The target was the ribosomal processing cysteine protease Prp from Oscillospiraceae, or possibly one domain of it, with this sequence: MICADFFRNEHDRLVGFRITGHAGYADYGEDVCCASVSSAVMLTANTVTEAFKIKADVAVEENEIILRLENDSSEEGDKLILGLLTHLYFLAEEFSGRIKVTVRDN

The starting binder was a 126-residue nanobody: QVQLQESGGGLVMTGGSLRLSCAVSGRTEEVLIVAWFRQAPGKEREFVSGMLWGVNSTYSADSVKDRFTISRDKTKNTVYLQMNSLKPEDTAVYYCAATDRLRLLLLGRPGFYKYWGQGTQVTVSS

Here is the predicted structure of the unmutated complex.
Amino acid sequence: MICADFFRNEHDRLVGFRITGHAGYADYGEDVCCASVSSAVMLTANTVTEAFKIKADVAVEENEIILRLENDSSEEGDKLILGLLTHLYFLAEEFSGRIKVTVRDN
Amino acid sequence: QVQLQESGGGLVMTGGSLRLSCAVSGRTEEVLIVAWFRQAPGKEREFVSGMLWGVNSTYSADSVKDRFTISRDKTKNTVYLQMNSLKPEDTAVYYCAATDRLRLLLLGRPGFYKYWGQGTQVTVSS
């Protein structure tokens, strides 16, 4: 199961995310789900840091991708992370039972 | 099971203001989007304004974006529509709607919304 945690500040603005986990079902369906999520996450991270030049801490580990905006009042950063949030809700419908999306207080 | 109850409709003169309320009750943790729609006699139900439940993001139809403001009170589970500079063409039944899905491309589609209130009449006279 892929866990996608999105972090909001005290003003309910999106300030970061943490994506973790293997797709938790058998065999080959996992690869498509994982690839779809990873592609969306990397597109988002690259758009934030490279296209918009928004300062963010990005960490990519074996089984975990983290992005945290340095400035938690960035409107552009908030909107870009919202794009990923809405897309992962869509992917969670497509890959039923594979993706859990949660919005958490930071 | 989410229940929606609108209030605050009524008769107002052109240029006046009204604030509509939508009380959200039941399994409110399922709600991801709340929106206002309106329906004038003989017309289709149309999107007015909507907001995400857990994130500070709001959206309004172009025809109302400078006059209407959607907001909420988290402590009361209530969504508001502040309607200013009202015009006769704003006359309609206003409906509160909610969904447990987050698809921003579908915000304006009545069929996207799972839960509906009973509606409240707004009448704007000349």
């Amino acid at each position: 199961m892929i866990c996608a945690d999105f972090f909001r500040n005290e003003h309910d603005r999106l300030v970061g995310f943490r994506i973790t986990g293997h797709a938790g079902y058998a065999d080959y369906g996992e690869d498509v789900c994982c690839a779809s999520v990873s592609s969306a996450v990397m597109l988002t991270a690259n758009t934030v840091t490279e296209a918009f030049k928004i300062k963010a801490d990005v960490a990519v580990e074996e089984n975990e991708i983290i992005l945290r905006l340095e400035n938690d009042s960035s409107e552009e950063g908030d909107k870009l992370i919202l794009g990923l949030l809405t897309h992962l809700y869509f992917l969670a419908e497509e890959f039923s039972g594979r993706i859990k999306v949660t919005v958490r207080d930071n | 099971q989410v229940q929606l109850q609108e209030s605050g409709g009524g008769l107002v003169m052109t240029g006046g203001s009204l604030r509509l309320s939508c009380a959200v009750s039941g399994r409110t943790e399922e709600v991801l989007i709340v929106a206002w729609f309106r329906q004038a006699p003989g017309k289709e139900r149309e999107f007015v304004s909507g907001m995400l439940w857990g994130v500070n993001s709001t959206y309004s139809a172009d025809s109302v974006k400078d006059r209407f403001t959607i907001s909420r009170d988290k402590t009361k589970n209530t969504v508001y529509l502040q309607m200013n500079s009202l015009k006769p063409e704003d006359t309609a039944v206003y409906y509160c709607a909610a969904t447990d899905r987050l698809r921003l491309l579908l915000l304006g589609r009545p069929g996207f919304y799972k839960y509906w209130g009973q509606g409240t009449q707004v009448t704007v006279s000349s």

Residues are numbered sequentially along each chain, without an antibody numbering scheme. The target's site combined helical residues (D78, L82, L85, T86, Y89, F90 and E93), strand residues (R8 and V103) and loop residues (H11, D12 and L14). Every structure and every effect on binding described here was computed, and none was measured.

At the start, the binder's CDR3 residues R101 to L104 lay against the helical surface, and L32 of CDR1 rested on the target's Y89. In CDR2, the backbone of G54 hydrogen-bonded to the target's R8, V55 touched L14, and N56 met D12, which also formed salt bridges with the binder's framework residues R72 and K74. Each mutant was made from, and compared with, the best design up to that point, called the parent sequence.

L104E was predicted to be strongly deleterious. The binder's L104 in CDR3 had packed against the target's T86, and with glutamate there the complex could not be modelled reliably. Trading a nonpolar contact for a charge that is costly to strip of water was probably more than this interface could absorb.

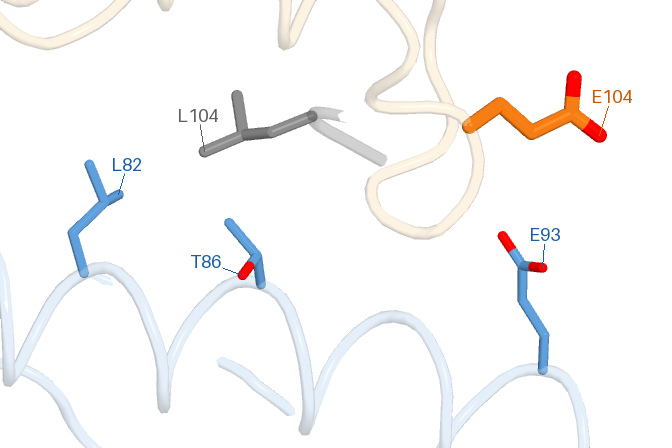
L104E overlaid on the parent's pose near target L82, T86 and E93, with the old side chain gray, the new one orange and target residues blue. In every panel, a dashed line is a polar contact in that particular model; only those that persist from model to model count as bonds in the text.

S57N+L102R+R103Y was a much poorer predicted binder, with no dependable pose. The binder's S57 in CDR2 had only grazed the target's K79 and L82, but L102 had nestled against L85, T86 and Y89, and R103 had lain on F90 while pairing with E93. Putting a charge on the largely nonpolar patch and removing a salt bridge were both plausible costs, though they could not be separated.

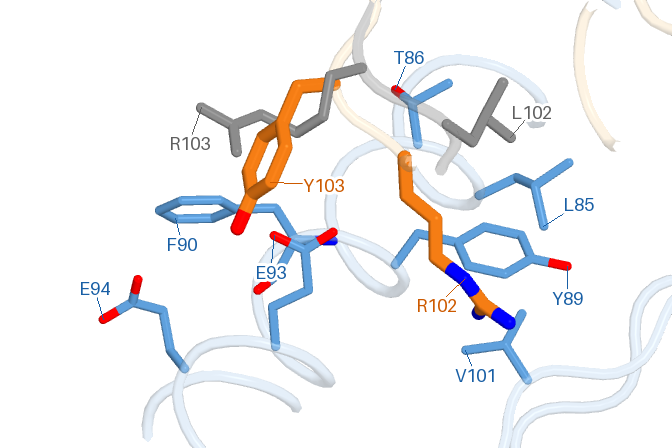
L102R and R103Y overlaid on the parent's pose near target L85, T86, Y89, F90 and E93.

E29D was predicted to be neutral. Neither acid at this CDR1 position kept a steady contact with the target, so shortening the side chain presumably had little to disturb. The parent sequence was retained.

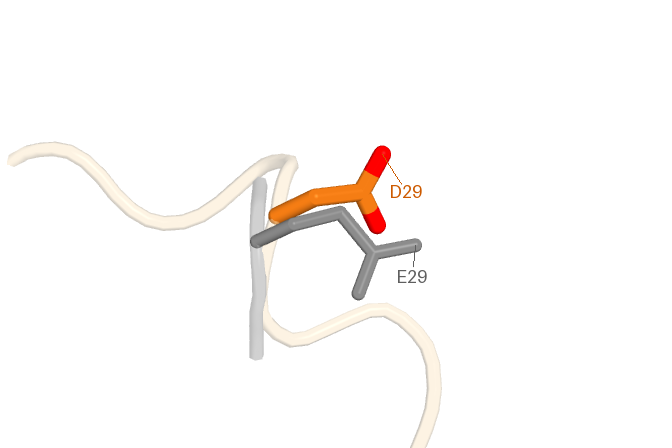
E29D, with no target residue close enough to be drawn.

R101S was expected to hurt greatly. The binder's R101 had formed a salt bridge with the target's E93, which a short, uncharged serine cannot reproduce. No credible pose remained, suggesting that this pairing helped hold CDR3 in place.

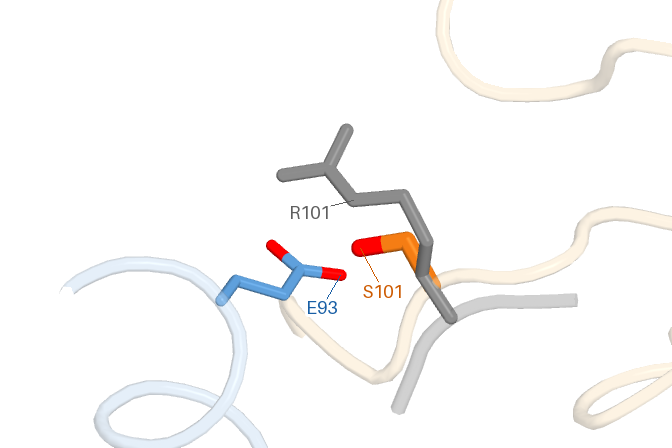
R101S beside target E93.

L52F+L102D+R103D was predicted to bind far worse, and its placement on the target was uncertain. The binder's L52 in CDR2 had only brushed the target's L82. One aspartate replaced the leucine on the L85, T86 and Y89 patch, and the other put a negative charge where arginine had paired with E93. Either could have been damaging, and the phenylalanine's share was unknown.

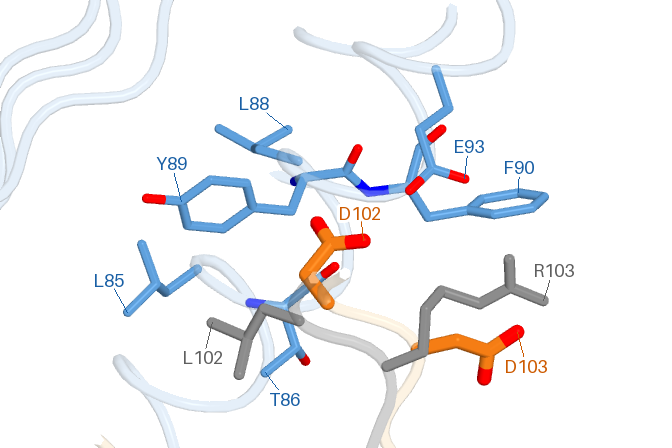
L102D and R103D overlaid on the parent's pose near target L85, T86, Y89, F90 and E93.

R103L was also a far poorer predicted binder and gave no trustworthy pose. The binder's arginine had offered both a long side chain to lay on the target's F90 and a charge for E93. Leucine is shorter, branched and uncharged, so hydrophobicity alone appeared to be insufficient.

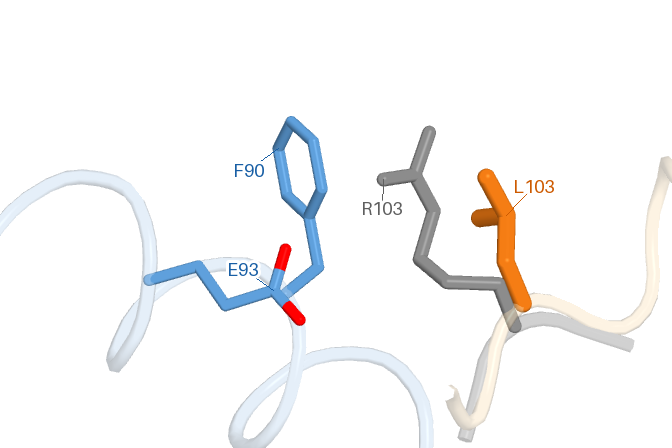
R103L beside target F90 and E93.

R103M was expected to hurt, though less severely than leucine had. Methionine still packed against the target's F90 but lost the salt bridge to E93. Its flexible, unbranched chain probably imitated arginine's stem, leaving the missing charged tip as the likely cost.

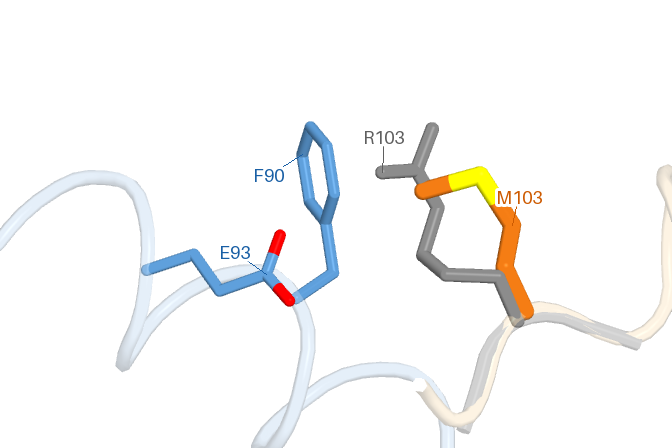
R103M beside target F90 and E93.

L102Q was predicted to be highly deleterious, leaving no reliable pose. This replacement isolated the binder's leucine on the target's L85, T86 and Y89. Glutamine is of similar size, but its amide needs hydrogen-bond partners, so the result suggested that the patch preferred a nonpolar side chain.

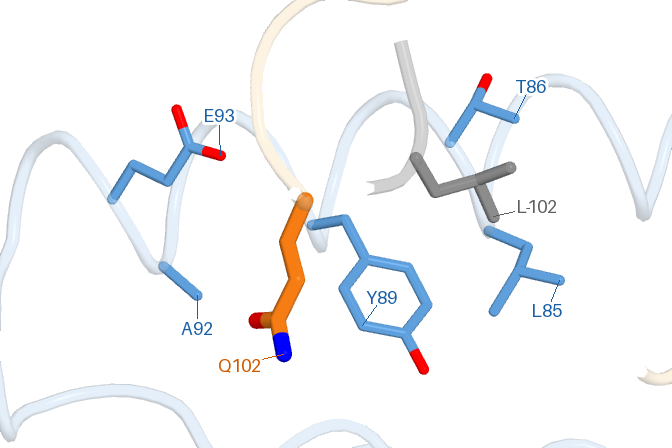
L102Q overlaid on the parent's pose near target L85, T86 and Y89.

E29D+G54L+L104E was predicted to bind better and became the parent sequence. The binder's L54 kept the backbone hydrogen bond to the target's R8 and added packing against the target's V103, which glycine had no side chain to provide. E104 hydrogen-bonded to T86, while D29 had no steady contact. Elsewhere, the binder's R103 lost its salt bridge to E93, and its K74 came close to the like-charged R8. Since E29D alone had been neutral and L104E alone very unfavorable, G54L was the likeliest source of the gain.

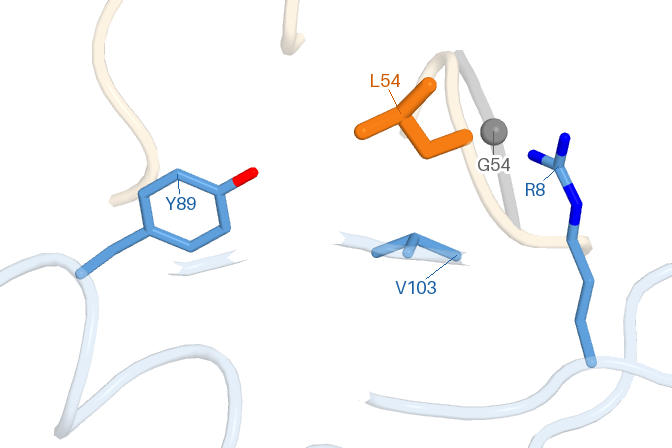
G54L beside target R8, Y89 and V103.

E104R was a poorer predicted binder. The binder's glutamate had hydrogen-bonded to the target's T86, whereas arginine found no lasting partner. The salt bridge to E93 also passed from the binder's R101 to R103. Losing the T86 contact, perhaps along with crowding another positive charge into CDR3, could explain the decline.

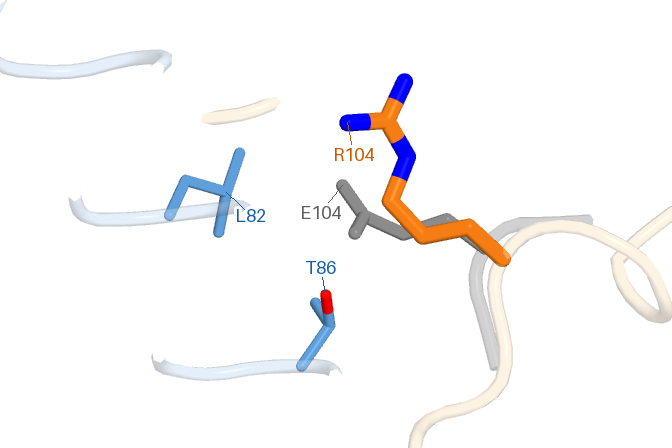
E104R beside target L82 and T86.

R103K was predicted to bind worse. Lysine kept the positive charge and, like the binder's arginine in this parent sequence, packed on the target's F90. The contacts therefore did not explain the difference, although arginine's flat guanidinium group may suit an aromatic neighbor better.

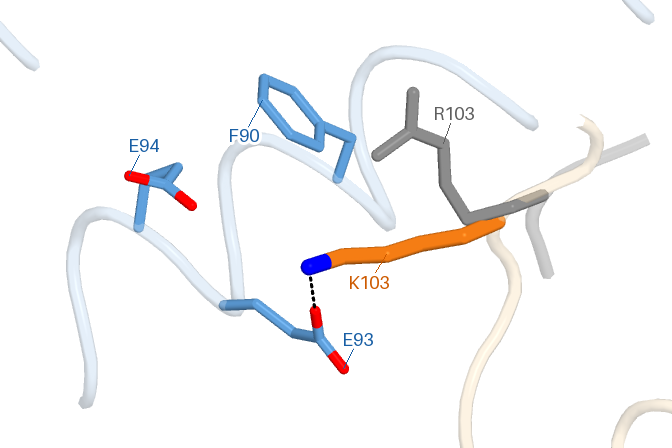
R103K beside target F90, E93 and E94.

L54G was expected to hurt badly. Restoring glycine removed the binder side chain that had packed on the target's V103, and the pose was no longer dependable. Because D29 and E104 were still present, this reversal isolated L54 as essential to the earlier predicted gain. That leucine had apparently anchored CDR2 well enough for E104 to be tolerated.

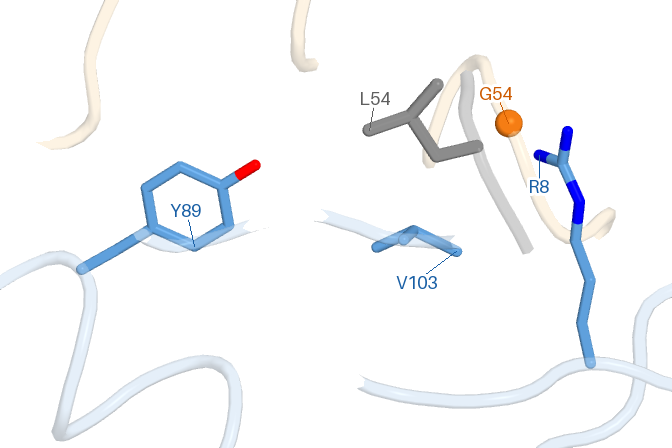
L54G overlaid on the parent's pose near target R8, Y89 and V103.

S57R+L102I+R103D was a much poorer predicted binder that could not be placed with confidence. It put a large charged residue at the binder's lightly touching position 57, altered the branching of the side chain on the target's L85, T86 and Y89, and swapped the arginine on F90 for an acid. Given the other replacements of R103, aspartate was a reasonable suspect, but isoleucine at 102 could not be judged separately.

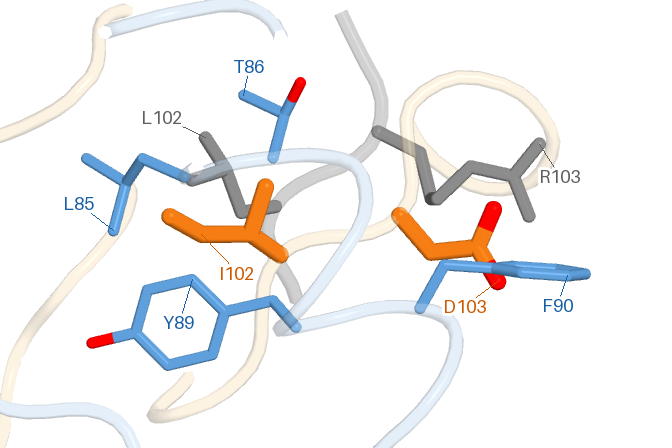
L102I and R103D beside target L85, T86, Y89 and F90.

L107M was predicted to be beneficial and was carried into the parent sequence. Neither leucine nor methionine at this CDR3 position touched the target steadily, yet the binder's R103 regained its salt bridge to the target's E93. An indirect effect on the loop's shape was possible, though the contacts did not establish one.

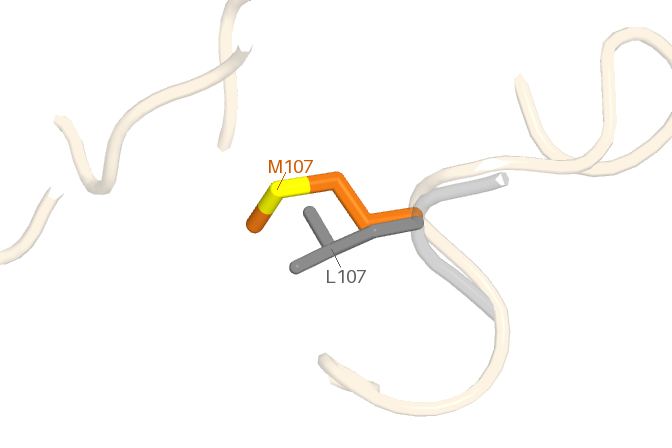
L107M, with no target residue close enough to be drawn.

L54Y was predicted to bind worse. The binder's tyrosine preserved both the backbone hydrogen bond to the target's R8 and the packing on V103, so no lost contact accounted for the result. A bulky, rigid ring may simply have fitted less well than leucine.

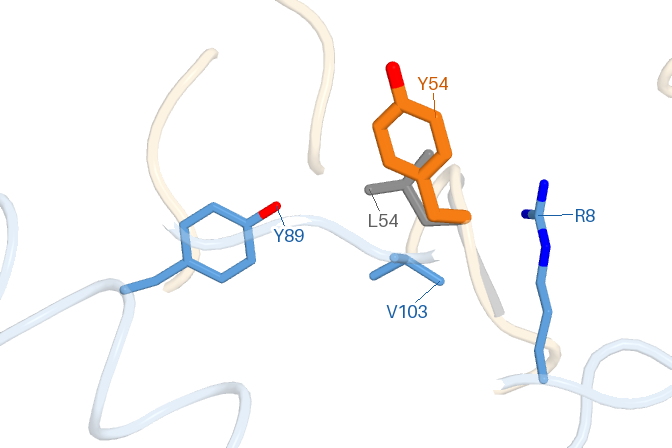
L54Y beside target R8, Y89 and V103.

L54Q was predicted to be strongly deleterious. Glutamine kept both of leucine's contacts and even added a hydrogen bond to the target's R8. In CDR3, however, the binder's L102 stopped packing on L85, and E104 stopped packing on T86. The polar side chain may have shifted the whole binder, a reminder that an extra hydrogen bond need not improve an interface.

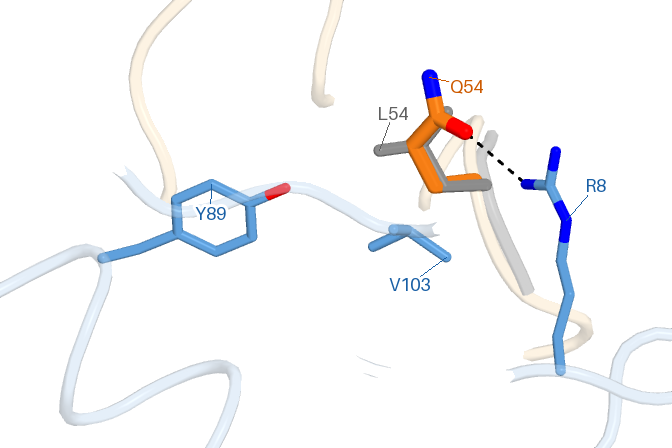
L54Q beside target R8, Y89 and V103.

N56T+E104L was a better predicted binder and became the parent sequence. The binder's T56 kept asparagine's packing and backbone-to-backbone hydrogen bond with the target's D12, and added a hydrogen bond to the backbone of H11. The restored L104 packed on T86 without glutamate's hydrogen bond. A firmer hold on the target loop and the removal of a charge beside the helix could each have contributed, but neither replacement was tested alone in this background.

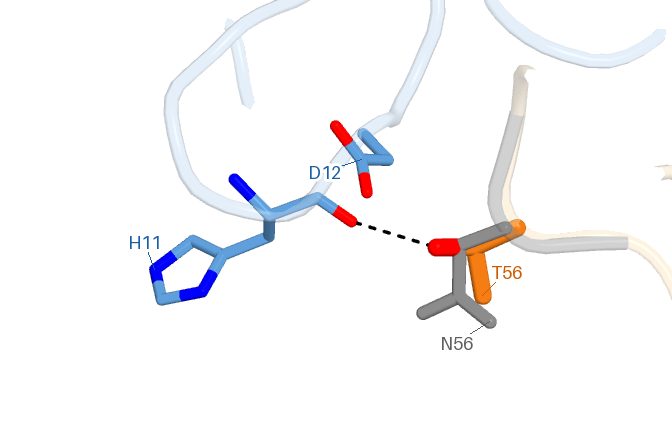
N56T beside target H11 and D12.

L52N+T56S+L102P was expected to hurt severely and yielded no convincing pose. It made the binder's slight contact with the target's L82 polar, removed threonine's methyl group beside H11 and D12, and replaced the leucine on L85, T86 and Y89. Proline both shortens that side chain's reach and constrains the backbone, making it a likely but unproven cause.

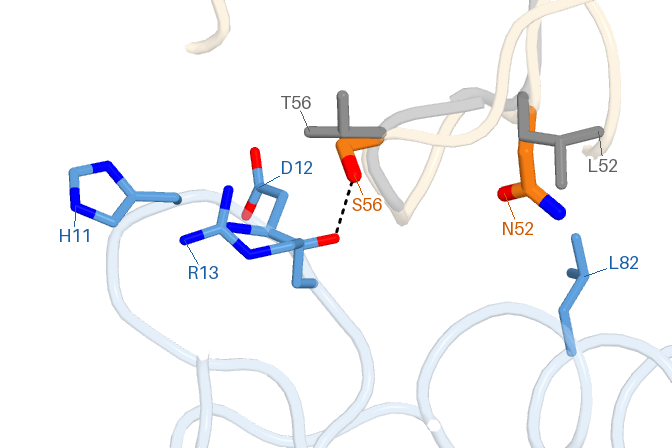
T56S and L52N beside target H11, D12, R13 and L82.

The best design overall differed from the start by E29D+G54L+N56T+L107M, had a confidently modelled interface and was predicted to bind far better: QVQLQESGGGLVMTGGSLRLSCAVSGRTDEVLIVAWFRQAPGKEREFVSGMLWLVTSTYSADSVKDRFTISRDKTKNTVYLQMNSLKPEDTAVYYCAATDRLRLLLMGRPGFYKYWGQGTQVTVSS

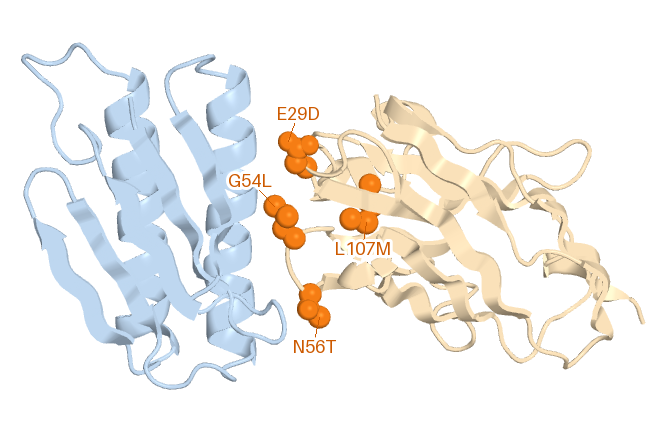
The final complex, with the target pale blue, the binder pale orange and the side chains that differ from the start as orange spheres.

Taken together, the predictions favored a binder that held both the target's helical surface and its neighboring strands and loop. In CDR3, they favored leucine at 102 against the target's L85, T86 and Y89, arginine at 101 for E93, and arginine at 103 for both F90 and E93. The best design had leucine at 104 on T86, with glutamate tolerated only alongside the binder's L54. Methionine was preferred at 107, apparently indirectly, while either acid served at 29.

In CDR2, the predictions favored leucine at 54, which packed on the target's V103 while its backbone bonded to R8. Threonine at 56, engaging H11 and D12, belonged to the best combination. The binder's L32 on Y89, V55 on L14, and R72 and K74 at D12 completed the interface but were never varied. The replacements to avoid, by these predictions, were glycine, glutamine or tyrosine at 54, a polar residue at 102, arginine at 104, and loss of the arginine at 101 or 103, where even lysine at 103 fell short.